Designing a helical minibinder against the gas vesicle protein GvpL/GvpF

The target is the gas vesicle synthesis protein GvpL/GvpF from Haloferacales, or possibly one domain of it. Its binding site spans helices and neighboring loops, with a hydrophobic center and a more polar rim.

Target sequence: MVEIETYSRNGGERQLREKDVLEEVLEIPAIWAANAGQRNYSERSGALDELGGWETQVQVDLGPEHQDHHERLTPFLDAYHRKHRVAIEHEKKEQMRARWHLMKIQAAHEREETLDIDVAVLIFPADQDPSLRRTRRELEGPFFTKHFPIHMPVYAIEYTNE

Starting binder, 82 residues in three helices: DDDDDDDDDEDFEELLEFISEAAEAFYEAHQAGDTSEMLRIMASVDYVLYEASSEGDKILTDEQIEELIAEFDRALLRLMKK

At the start, the binder's second helix lies across target Met96, Trp100 and Met103, while its first and third helices reach target His147. Nothing here is measured; every structure and outcome is predicted.

The first trial combines V45I in helix 2 with L77T in helix 3. Binder Val45 only grazes target Met96, as binder Leu77 does target His147. In this mutant, predicted binding is greatly enhanced, and it becomes the current lead. The binder shifts, with Ile45 packing against target Met96 and Thr77 hydrogen bonding to target His147. Either firmer contact could explain the gain, since the edits come together.

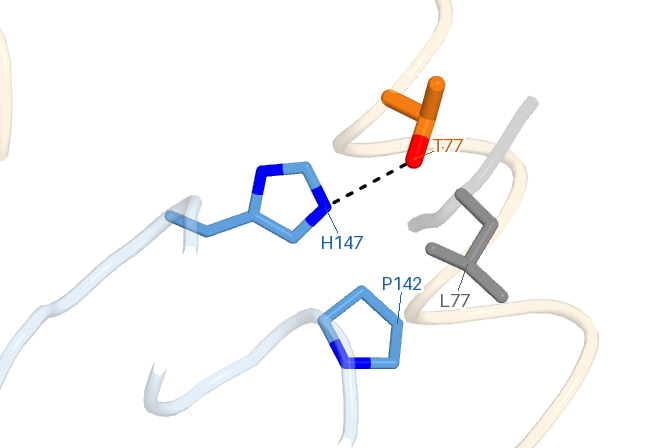
L77T near target Pro142 and His147, with the old side chain gray, the new one orange and target residues blue. Throughout, dashed lines are the polar contacts of just the one model drawn; only those that persist from model to model count as bonds in the text.

Next, S36A replaces a helix 2 serine that hydrogen bonds to the backbone of target Leu62. The computed verdict is detrimental, and the edit is dropped. Alanine only brushes target Leu62, His66 and Arg111, so it probably gives up the hydrogen bond without enough packing in return.

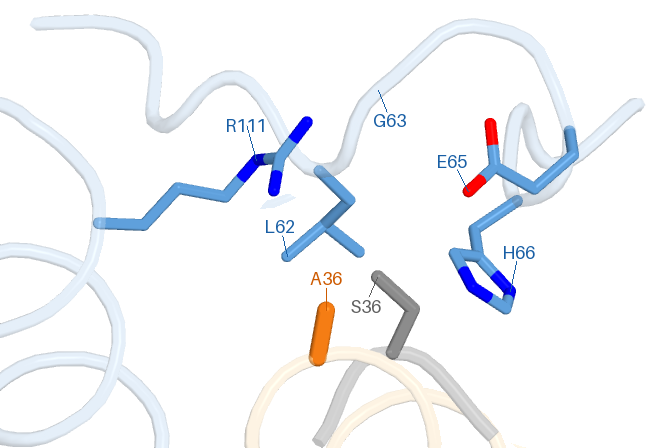
S36A beside target Leu62, His66 and Arg111.

L39W and I45M both alter helix 2, where Leu39 sits among target Leu62, Trp100, Met103 and Lys104, and Ile45 meets target Met96. According to the model, the pair likely diminishes binding sharply, so the current lead stands. In a shifted pose, binder Trp39 touches target Leu62 and Ala107, and binder Met45 moves to target Trp100. The bulky indole may not fit the leucine's niche, though the methionine could also contribute.

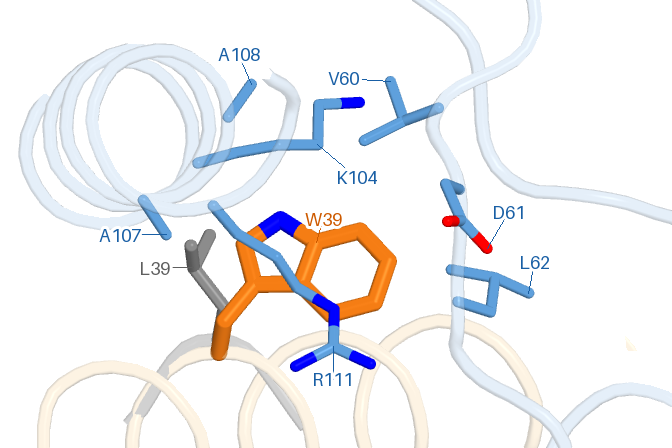
L39W among target Leu62, Lys104 and Ala107, with the old binder laid onto the new pose.

D46P removes a helix 2 aspartate that contacts target Leu73, Glu94 and Met96 and hydrogen bonds to the target backbone at Gln95 and Met96. The variant is expected to bind on par with the current lead and is not adopted. The binder shifts, and its proline rests on target Met96 and Trp100. Nonpolar packing may offset the lost hydrogen bonds.

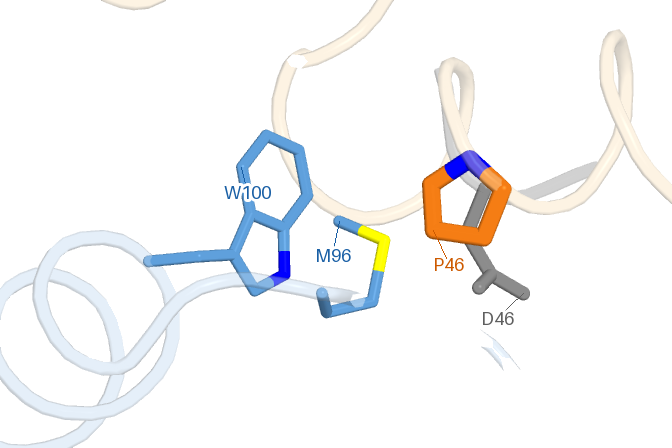
D46P with target Met96 and Trp100, the old binder superimposed on the new pose.

In helix 3, I69E changes an isoleucine lying against target Met96. This form is predicted to grip the target far less tightly and is discarded. Glutamate still reaches the same methionine, so the likely cost is chemical: a carboxylate partly stripped of water gains little from a nonpolar neighbor.

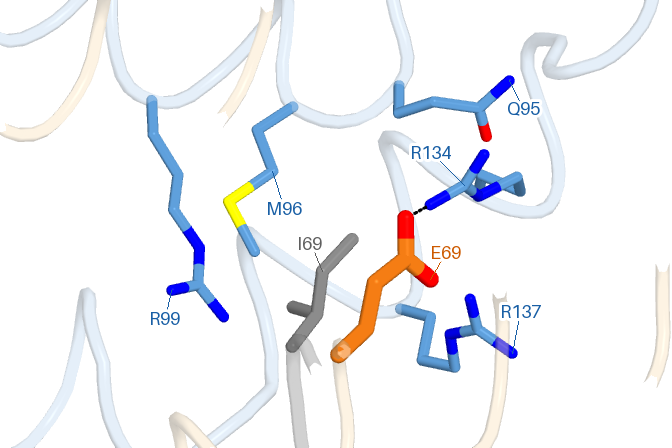
I69E near target Met96, Arg99 and Arg137.

D73Q, also in helix 3, replaces an aspartate that forms a salt bridge with target Arg99. Modelled binding is diminished, and the aspartate stays. Glutamine still touches the arginine, but the pose shifts and binder Leu39 leaves target Trp100 and Met103. The charge pair probably helps hold the binder in register.

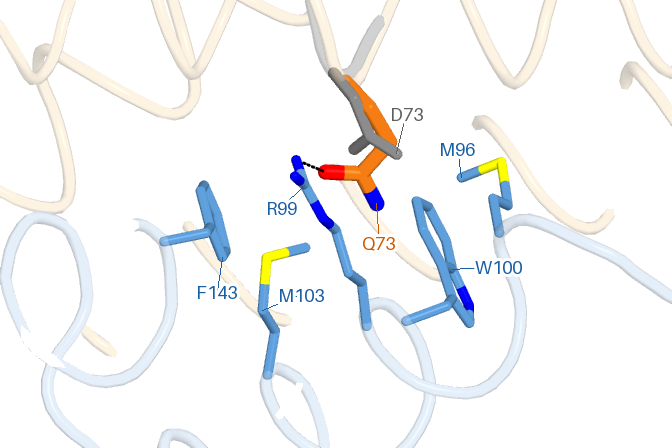
D73Q near target Arg99 and Phe143, with the old binder laid onto the new pose.

F72Y and M80Q change helix 3 residues that rest on target Phe143 and His147, respectively. The prediction judges the pair detrimental, and neither is kept. Binder Tyr72 contacts target Met96 and Arg99 instead, binder Gln80 scarcely reaches the histidine, and binder Asp46 loses its hydrogen bonds to the target backbone. The added hydroxyl may redirect the ring, but the two effects cannot be separated.

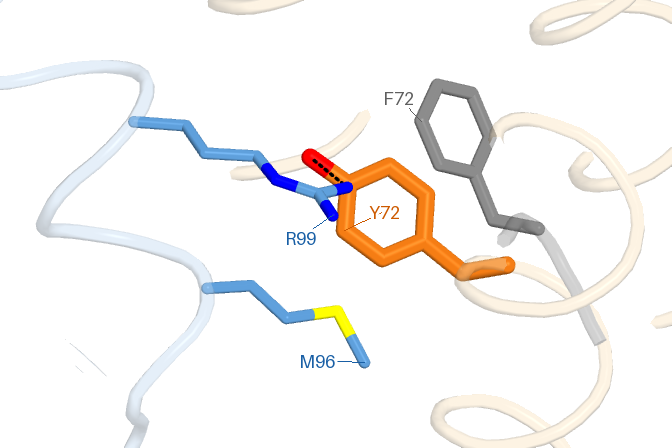
F72Y beside target Met96 and Arg99, the old binder superimposed on the new pose.

A43I enlarges a helix 2 alanine that lies against target Trp100. The model indicates that this likely weakens binding greatly, so alanine is retained. Isoleucine loses the tryptophan contact and only skims target Leu73. A small side chain presumably lets the helix approach the ring closely, whereas a branched one holds it away.

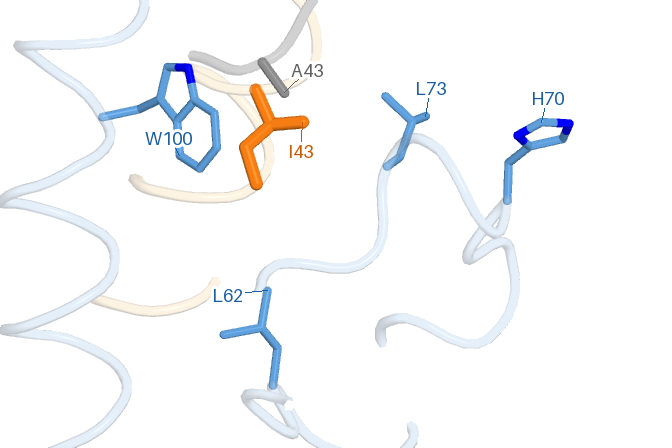
A43I among target Leu62, His70, Leu73 and Trp100.

S36I returns to the binder serine that hydrogen bonds to the backbone of target Leu62. This variant is expected to bind more strongly than the current lead and takes its place. Isoleucine packs against target Leu62 and Arg111, and new salt bridges join binder Arg40 to target Glu65 and binder Asp46 to target Arg72. Unlike alanine, isoleucine seems large enough to repay the lost hydrogen bond with packing.

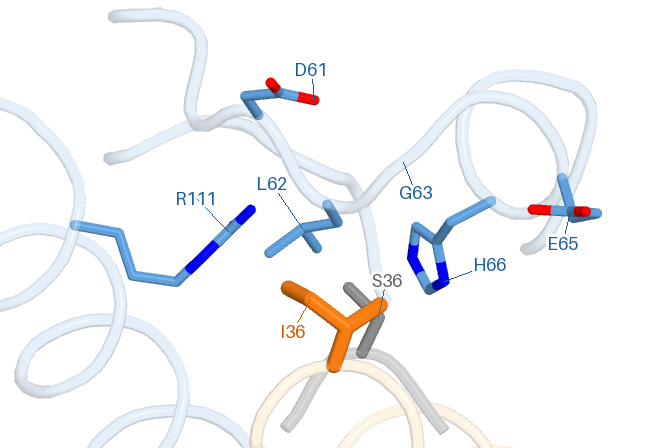
S36I beside target Leu62, Glu65 and Arg111.

D46T is paired with F72M. Binder Asp46 now has the bridge to target Arg72 alongside its earlier contacts, and binder Phe72 rests on target Phe143. The resulting form grips much less tightly in the prediction and is set aside. Threonine touches target Leu73 and Met96 but lacks the aspartate's polar bonds, while methionine only grazes target Arg99. Since proline was tolerated at binder position 46 in an earlier lead, losing the aromatic ring may matter more, although neither edit is isolated.

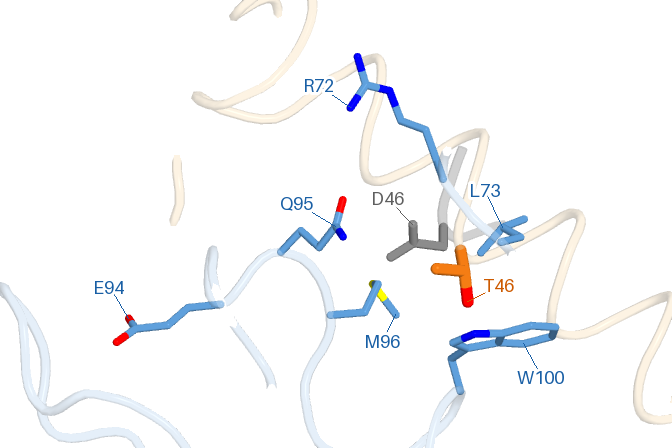
D46T near target Arg72, Leu73, Gln95 and Met96.

H30K in helix 1 and M80E in helix 3 both face target His147: binder His30 hydrogen bonds to its backbone, and binder Met80 leans against it. Predicted binding is enhanced, and both edits enter the current lead. The lysine hydrogen bonds to the target backbone at Lys146 and His147, and the glutamate hydrogen bonds to that histidine. Both also pack against it, so either could supply the improvement.

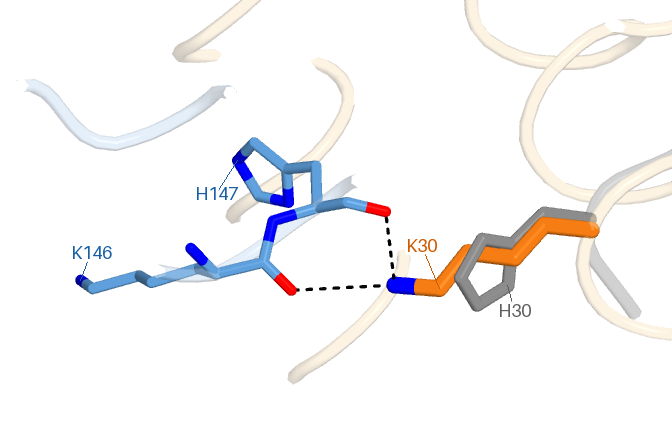
H30K with target Lys146 and His147.

R40L replaces the helix 2 arginine that pairs with target Glu65. The edit is computed to be detrimental and is not kept. Leucine finds target His66 and His69, but the salt bridge is gone, as is the one between binder Asp46 and target Arg72. The new packing apparently cannot replace those charge pairs.

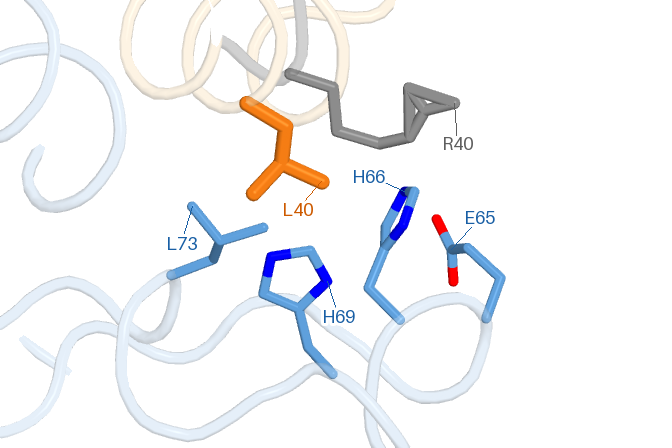
R40L near target Glu65, His66 and His69.

Another trial combines R40L with S54E, changing both the partner of target Glu65 and a binder loop serine with no lasting target contact. This variant is expected to bind more weakly than the current lead, which stands. The leucine touches target His66, His69 and Leu73, while the new glutamate finds no stable partner. The same salt bridges disappear, again the probable cause.

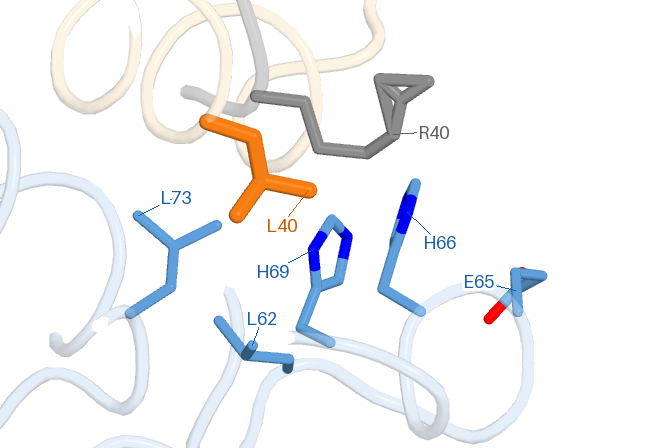
R40L among target Glu65, His66, His69 and Leu73.

D3E lengthens an aspartate near the start of helix 1 that makes no persistent contact with the target. By the model's account, it likely has no effect on binding, and it is not adopted. The glutamate is equally unengaged. A salt bridge between binder Glu66 and target Arg137 is lost, with no evident cost.

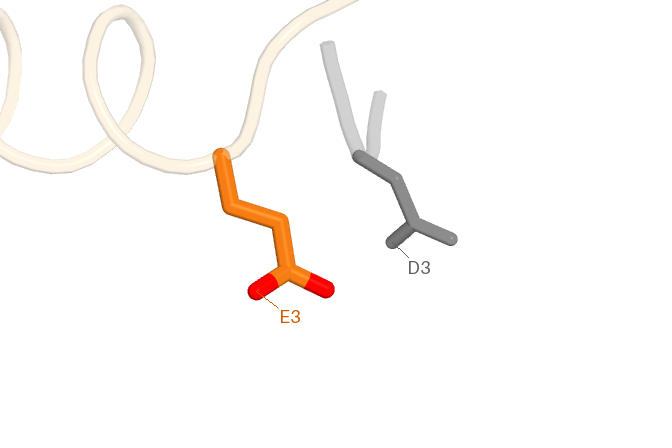
D3E with the old binder laid onto the new pose and no target residue close enough to draw.

E80P replaces the binder glutamate that packs against and hydrogen bonds to target His147. This form is predicted to grip about as tightly, and the current lead is unchanged. Proline makes no lasting contact, suggesting that the glutamate's interactions are dispensable and that H30K may have contributed more to the earlier gain. So near the chain's end, proline probably disturbs little of the helix.

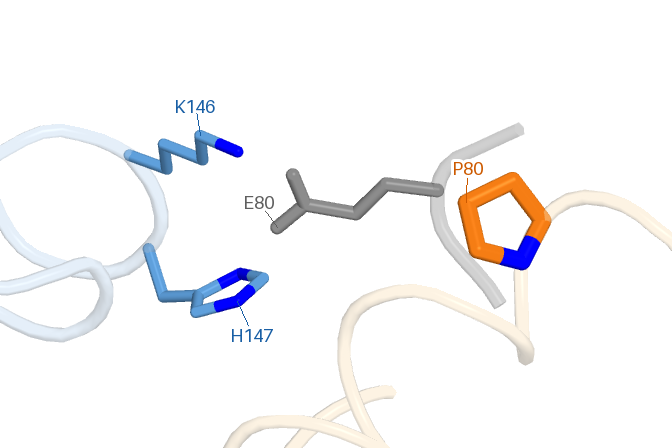
E80P beside target Lys146 and His147.

The best design carries H30K, S36I, V45I, L77T and M80E. It is predicted to bind far better than the start, with a confidently modelled interface.

Final binder sequence: DDDDDDDDDEDFEELLEFISEAAEAFYEAKQAGDTIEMLRIMASIDYVLYEASSEGDKILTDEQIEELIAEFDRALTRLEKK

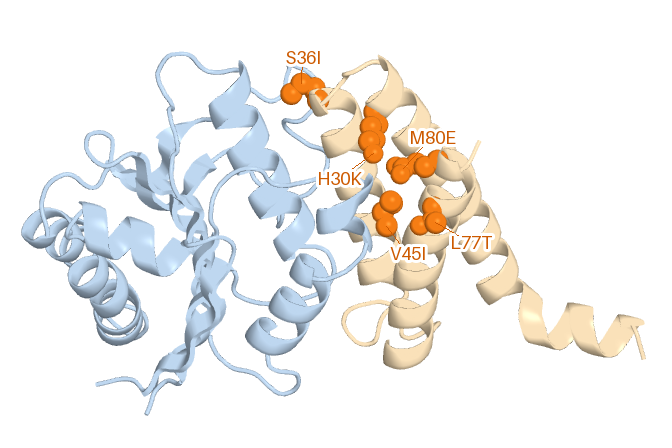
The final complex, with the target pale blue, the binder pale orange and side chains that differ from the start as orange spheres.

For this target, the predictions favor a closely fitted hydrophobic core. Binder Leu39, Met42, Ala43 and Ile45 cover target Met96, Trp100 and Met103, while binder Phe26, Ile69, Phe72 and Leu76 extend that cover to target Phe143. On the binder, position 43 does best small, position 69 nonpolar, and position 36 with a sizable hydrophobic side chain. Leucine at 39 and phenylalanine at 72 also look worth keeping, though that evidence comes from paired edits.

Around the core, the predictions favor complementary charges, binder Asp73 against target Arg99 and binder Arg40 against target Glu65, along with hydrogen bonding partners for target His147 such as binder Lys30 and Thr77. Binder positions 3 and 80 appear permissive, and 46 accepts proline as well as aspartate. The changes to avoid are adding bulk over target Trp100, putting a charge at binder position 69, and neutralizing the binder's charges at 40 and 73.